# Tuning a minibinder against a Bacillota nucleotide kinase

The binder covers a mixed surface of helices and loops on a nucleotide kinase from Bacillota. On one side, a loop presents tryptophan and isoleucine next to the charged start of a helix. On the other lies a helix rich in charged and polar side chains. The binder meets this surface with 73 residues arranged in three helices and their loops.

Target sequence: MKKLVIINGTMGVGKSTIVSNLYKQLENSVWLDGDWCWLMNPWNITEENKTMVMNNIHYILNQYLENSMFEYIFFTWVIHRESIFDEIVAGINRHDYKIVKITLTCSEEELIHRMQQDRRSEKEIENSLNRLGFYKTMNTQKLNTDGKDVGETVKALLKMIADER

Starting binder sequence: RHFKYLNSDDEAVQELWFLAESYFRFMGGTKEVKKELLKSVKQSVRSQKKKGEMKDVDPDEFAEEFEEVFGSN

A model of the two together, with the target as the first chain:
């Protein structure tokens, strides 16, 4: 049975780096990043553009779920509200798949360290720290990334995905 | 703490902030991207206000706060 694996987390937690390595470890996998759907010039949030972006996400995810090649469909996005998960799922036309929702978390100390290594400003770090709480309370499986490099995090994710029946 | 919009509970404000932040970083976080993004953020606030959202949001204040948070490069 196909798995739609939705991975969220605050800016700075390493979501894109982790998933770019993760999908390469699984044969018959594909990856969509919601941020790719907002690459436009000029960038402008209008009701028309929001509708188009969600429709495009739904269309692409449905195409991936339809294609017999793929067993693992990865979707990454910030997803700062629980209801956004529901919006994504509501536009999927199939019922013969499993949803795996994983939120990447870390301690405040680890987030500060990672963002400092990435040369992020003190204000950007404070922004991300204020948002950690949003993610910890979501109805998702949590993966604490403290003390894990990218490879270790990918291995932990593979185990979480394999344990999902 | 001092940030009015960064810490807002308003869903429309949160959405604009998160999407703008993601776009800024995805596009490389440069001064040129920031300049263009600040214009777009103000336009987005004005558009939301015309539709009855973000009634208490000042486009210039929002853009100034966004710039302050992400202006260290």
């Amino acid at each position: 049975m196909k798995k739609l694996v939705i991975i969220n987390g605050t800016m700075g937690v390493g979501k894109s780096t982790i998933v770019s390595n993760l999908y390469k470890q699984l044969e018959n996998s594909v990856w969509l990043d919601g941020d790719w759907c907002w690459l436009m010039n000029p960038w402008n949030i209008t009701e028309e553009n929001k509708t188009m972006v969600m429709n495009n996400i739904h269309y692409i995810l449905n195409q991936y779920l339809e294609n017999s090649m793929f067993e693992y469909i990865f979707f990454t996005w910030v997803i700062h509200r629980e209801s956004i998960f529901d919006e994504i799922v509501a536009g999927i036309n199939r019922h013969d798949y499993k949803i795996v929702k994983i939120t990447l978390t870390c301690s405040e100390e680890e987030l500060i360290h990672r963002m400092q290594q990435d040369r992020r400003s003190e204000k950007e770090i404070e922004n991300s720290l204020n948002r950690l709480g949003f993610y910890k309370t979501m109805n998702t499986q949590k993966l604490n990334t403290d003390g894990k490099d990218v490879g270790e995090t990918v291995k932990a994710l593979l185990k979480m995905i394999a344990d999902e029946r | 703490r001092h940030f009015k919009y960064l810490n807002s509970d308003d869903e429309a404000v949160q959405e604009l902030w998160f999407l703008a932040e993601s776009y800024f970083r995805f596009m490389g976080g440069t001064k040129e991207v920031k300049k263009e993004l600040l214009k777009s953020v103000k336009q987005s606030v004005r558009s939301q206000k015309k539709k009855g959202e973000m009634k208490d949001v000042d486009p210039d204040e929002f853009a100034e706060e966004f710039e302050e948070v992400f202006g260290s490069n």

All structures and binding outcomes here are computer predictions, not measurements. Each trial edits the parent sequence, the best design so far, and its edits carry forward only if they improve on it.

## The edges of the interface

Trial 1 combines E to P at position 11, in helix 1, with E to V at position 68, in helix 3. Predicted affinity is about the same. Proline only grazes target R81, against which the glutamate rested, while valine keeps contact with target K123 but gives up the salt bridge. Exposed charge pairs often add little because water competes for them, which may apply here.

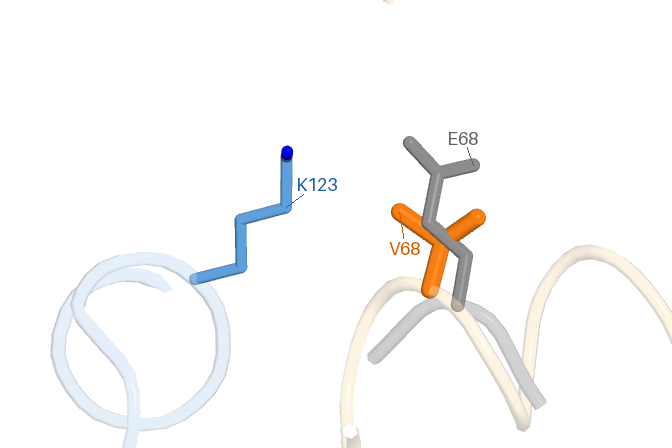
E to V at position 68, with the old side chain in gray, the new one in orange and target K123 in blue. Throughout, dashed lines are the polar contacts of just the one model drawn; the text follows the consensus of the predictions, so the two can differ.

Trial 2, Q to R at position 14 in helix 1, leaves predicted binding level. Glutamine brushes target H80, R81 and F134, and arginine only brushes H80 and F134. Binder E15 gains a salt bridge to target R81, without evident benefit.

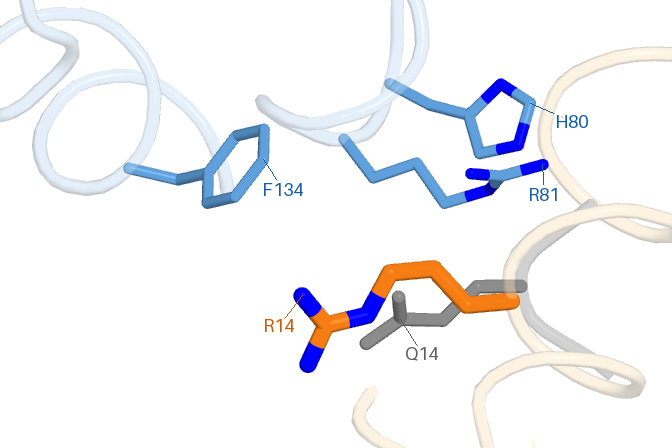
Q to R at position 14, beside target H80, R81 and F134.

## Helix 1 and the binder's tail

Trial 3 changes Y to H at position 23 in helix 1. Predicted affinity rises, and H23 enters the parent sequence. Tyrosine lies against target L39 and W43, whereas histidine both touches W43 and hydrogen-bonds to it. A smaller polar ring may suit this spot, although new contacts elsewhere, from binder F3 to target E126 and binder V69 to target N127, could contribute.

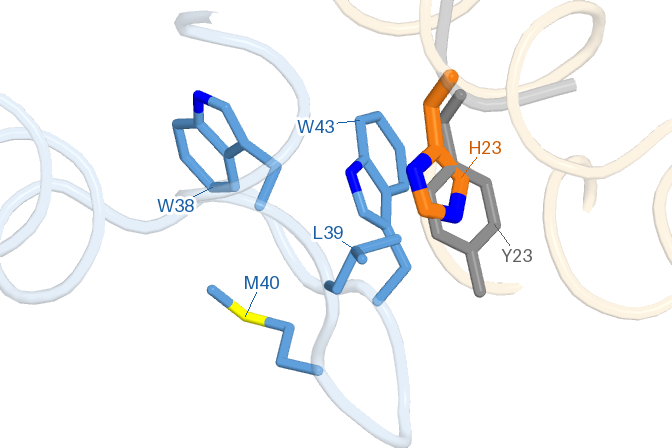
Y to H at position 23, with target W38, L39, M40 and W43.

Trial 4 pairs F to H at position 26, in helix 1, with S to M at position 44, in helix 2. Together they are predicted to impair binding. In the parent sequence, F26 covers target D35, W36 and L39, and S44 hydrogen-bonds to the backbone of target I45. The variant cannot be placed reliably. A less hydrophobic ring, a bulky replacement for the hydroxyl, or both could be responsible.

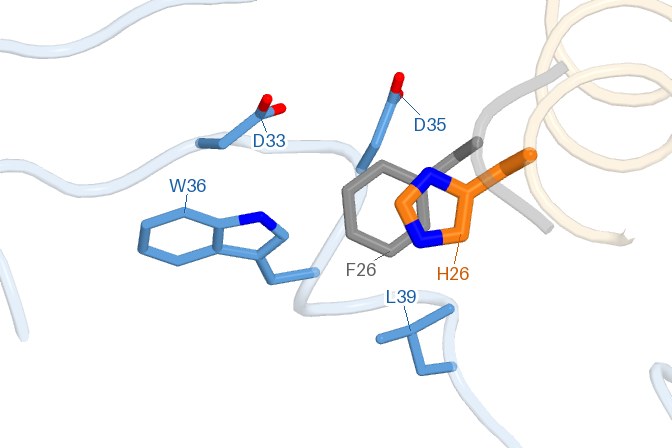
F to H at position 26, with target D33, D35, W36 and L39.

Trial 5 makes two edits in helix 1, A to S at position 20 and E to W at position 21. Predicted affinity holds steady. Serine rests on target W43 as alanine does. Tryptophan keeps contact with target M11, spreads across target E124, N127 and S128, and hydrogen-bonds to E124 in place of N127. Covering more surface does not by itself make a better design.

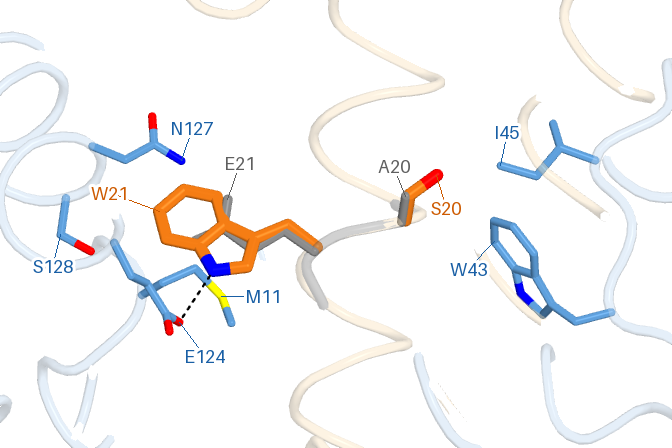
E to W at position 21 and A to S at position 20, with target M11, W43, E124 and N127 among their neighbours.

In trial 6, E to S at position 15 in helix 1, predicted affinity falls. The glutamate forms a salt bridge with target K50, and the serine variant yields no trustworthy model of the complex. Losing the negative charge is a plausible cause.

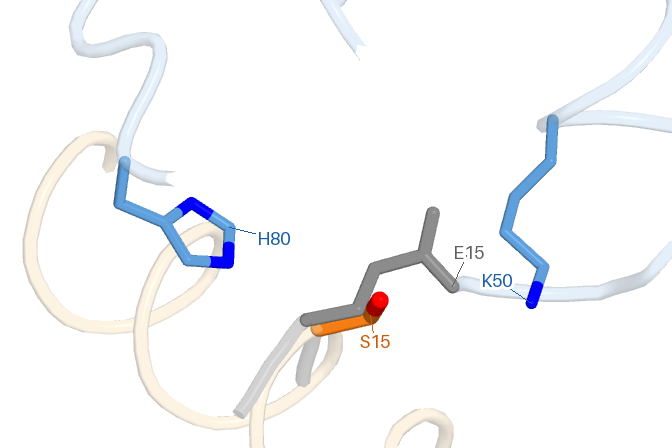
E to S at position 15, near target K50 and H80.

Trial 7, N to D at position 73, has little effect on predicted binding. This terminal residue leaves target S121 and only skims target R119. Binder L16 and L19 gain contact with target W43 while contacts elsewhere disappear, so the changes may cancel.

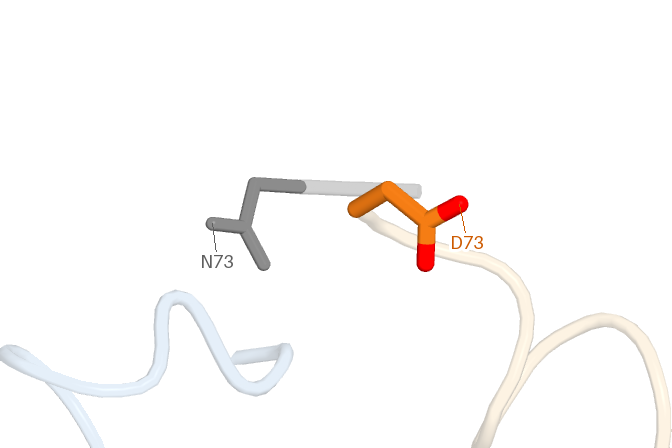
N to D at position 73, with the old binder laid onto the new pose and no target residue close enough to draw.

Trial 8 changes F to M at position 18 in helix 1, and predicted affinity hardly moves. Methionine retains the contacts with target V78, H80 and R131 but loses target F134. A flexible hydrophobic chain seems an adequate substitute for the ring.

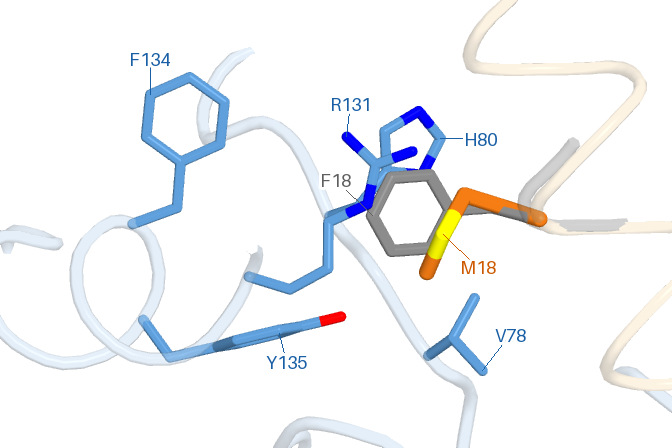
F to M at position 18, among target V78, H80, R131, F134 and Y135.

Trial 9, E to D at position 15, is predicted to improve binding and is carried forward. Aspartate keeps the salt bridge to target K50, adds another to target R81 and hydrogen-bonds to target H80. Nearby, binder E11 also pairs with target R81, and binder L16 and L19 reach target W43 and W77, respectively. Taken with the serine result, this suggests that the site favors a side chain that is negative as well as short.

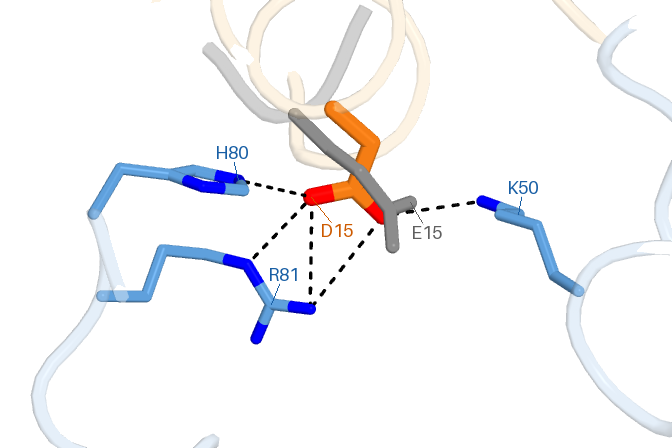
E to D at position 15, with target K50, H80 and R81.

## Around the target's W43 loop

Trial 10 changes Q to R at position 43 in helix 2. Predicted affinity is essentially unchanged. Glutamine scarcely reaches target N44, whereas the longer arginine lies along target P42 and N44. The added contact is not enough to displace the parent sequence.

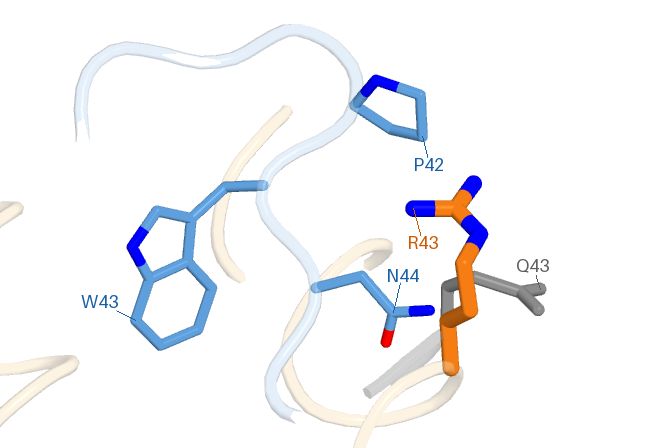
Q to R at position 43, beside target P42, W43 and N44.

With trial 11, L to P at position 16, predicted affinity falls sharply. Leucine sits in helix 1 against the hydrophobic side chains of target W43 and I45, and the variant has no dependable bound structure. Proline lacks the backbone hydrogen that helical bonding needs, so it probably distorts the helix as well as removing the leucine's contacts.

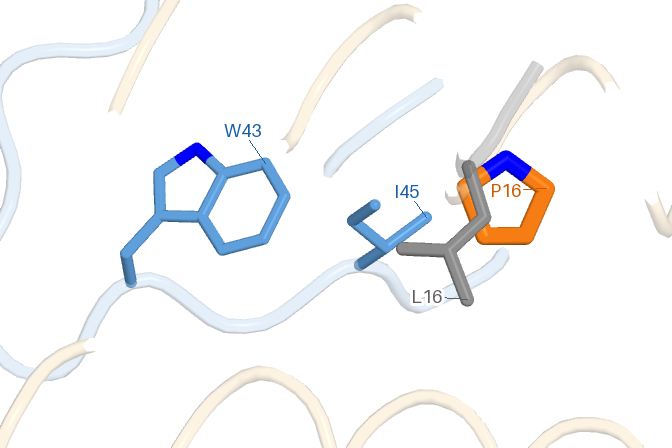
L to P at position 16, facing target W43 and I45.

## Along the target helix from K123 to R131

Trial 12, L to A at position 6 in the binder's opening loop, raises predicted affinity, and A6 joins the parent sequence. Leucine presses against target N127, while alanine makes only glancing contact with target N127 and R131. The contacts do not explain the gain, though a large greasy side chain may be a poor match for this polar patch.

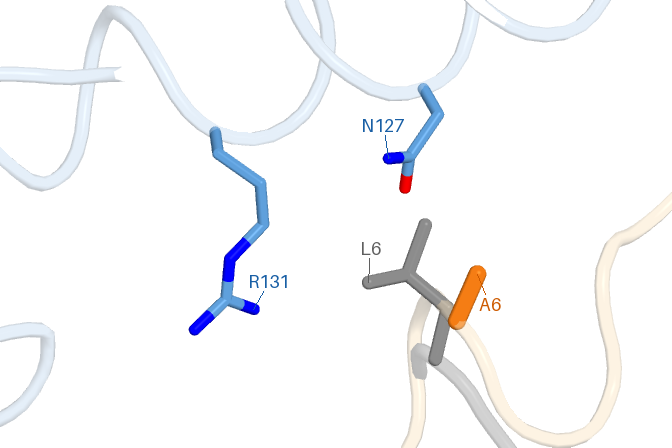
L to A at position 6, near target N127 and R131.

Trial 13 changes E to I at position 21, with no clear shift in predicted binding. Isoleucine preserves the contact with target M11 and removes a negative charge close to target E124. Relieving that repulsion might be expected to help, yet glutamate, tryptophan and isoleucine all appear acceptable here, and all touch target M11.

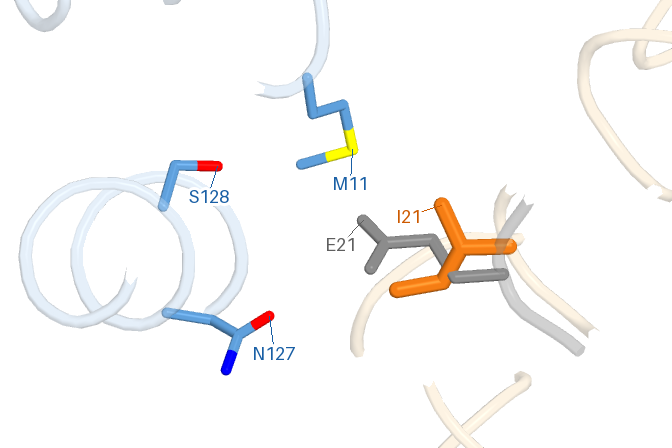
E to I at position 21, with target M11, N127 and S128.

In trial 14, E to L at position 68, predicted affinity stays level. The salt bridge to target K123 disappears, along with most of the contact. As with valine in trial 1, this charge pair seems dispensable.

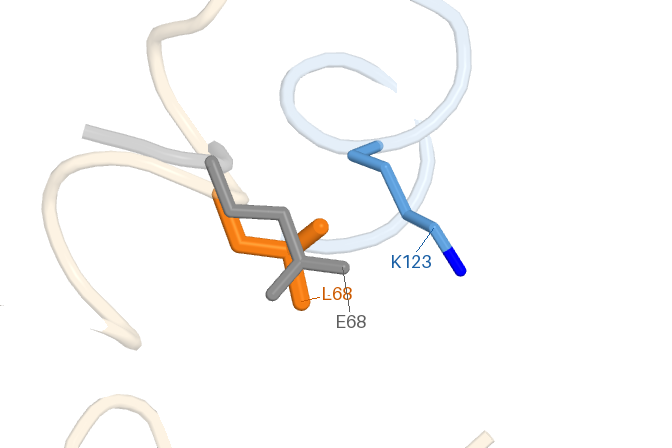
E to L at position 68, beside target K123.

## The target stretch from W38 to K50

Trial 15 combines S to N at position 40 with K to E at position 51, both in helix 2. The pair is predicted to improve binding, and both edits are kept. Asparagine stays against target W43 but loses serine's hydrogen bond to its backbone. Where lysine has no stable contact, glutamate touches target E47 and hydrogen-bonds to its backbone, despite their like charges. Binder Q48 also gains a hydrogen bond to target E47. These bonds may outweigh the repulsion, but neither edit can be credited alone.

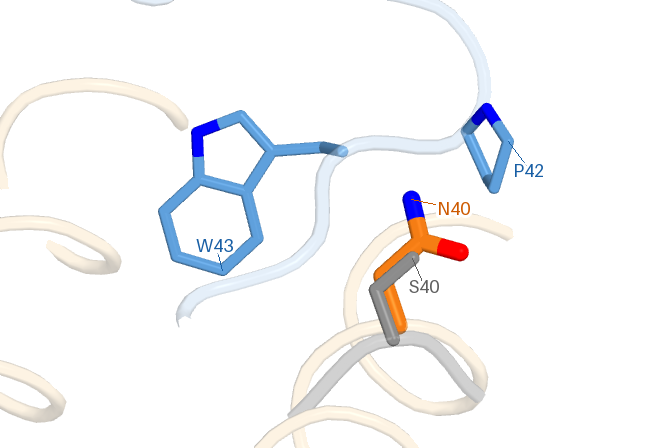
S to N at position 40, with target P42 and W43.

Trial 16 makes two edits in helix 2, Q to R at position 43 and Q to R at position 48. Predicted affinity rises, and both pass into the parent sequence. Binder R43 again lies along target P42 and N44. At position 48, hydrogen bonds to target E47 and the I45 backbone give way to packing against I45 and a salt bridge with E47, although the positive target K50 is close. Because R43 alone makes no clear difference in an earlier parent sequence, the gain likely comes from R48 or from the combination.

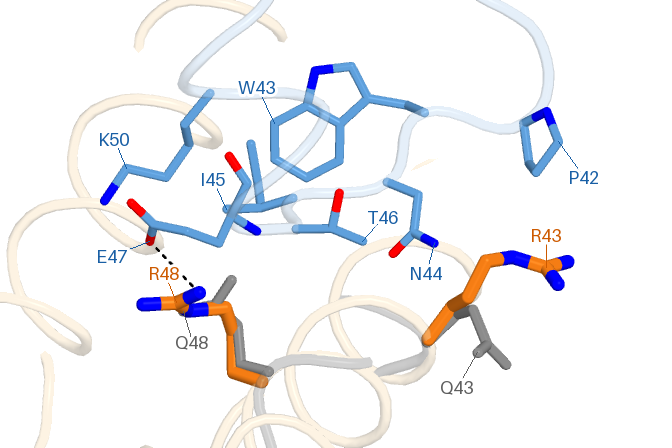
Q to R at positions 43 and 48, along target P42 to E47 and K50.

Trial 17, L to S at position 19 in helix 1, leaves predicted affinity about where it is, so leucine stays. Leucine nestles among target W38, I45 and W77, whereas serine touches only target W43. The contacts do not reveal why losing this hydrophobic packing costs so little.

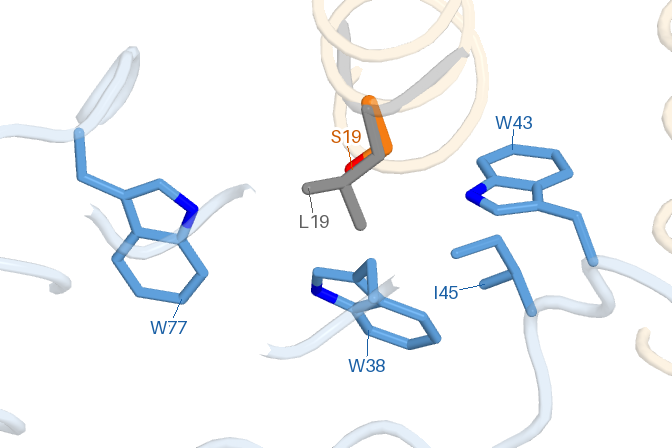
L to S at position 19, among target W38, W43, I45 and W77.

## The whole interface

The best design carries A6, D15, H23, N40, R43, R48 and E51, and its predicted binding is far better than that of the starting design.

Final binder sequence: RHFKYANSDDEAVQDLWFLAESHFRFMGGTKEVKKELLKNVKRSVRSRKKEGEMKDVDPDEFAEEFEEVFGSN

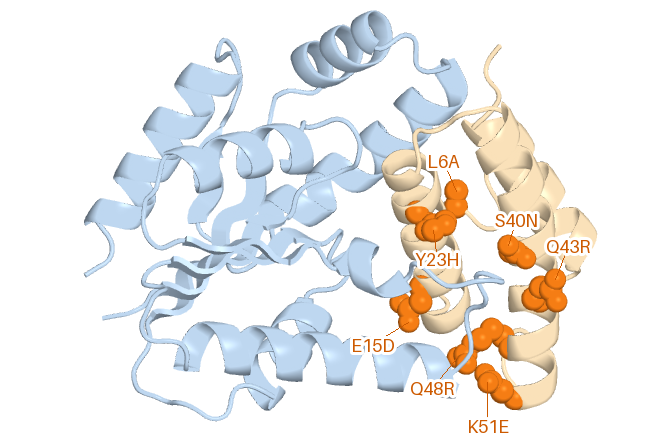
The final complex, with the target in pale blue, the binder in pale orange and side chains that differ from the start as orange spheres.

The predictions favor a binder whose first helix places a short acid at position 15 among target K50, H80 and R81, with leucine at 16 and histidine at 23 against target W43. From helix 2, they favor N40 together with E51, and R43 together with R48, lining the target from P42 to E47. In the opening loop, alanine is preferred to leucine at position 6.

Binder positions 14, 18, 19, 21, 68 and 73 tolerate the replacements tried, without a predicted gain. The changes to avoid are proline at 16, loss of the charge at 15, and joint replacement of the hydrophobic ring at 26 and the small hydrogen-bonding serine at 44.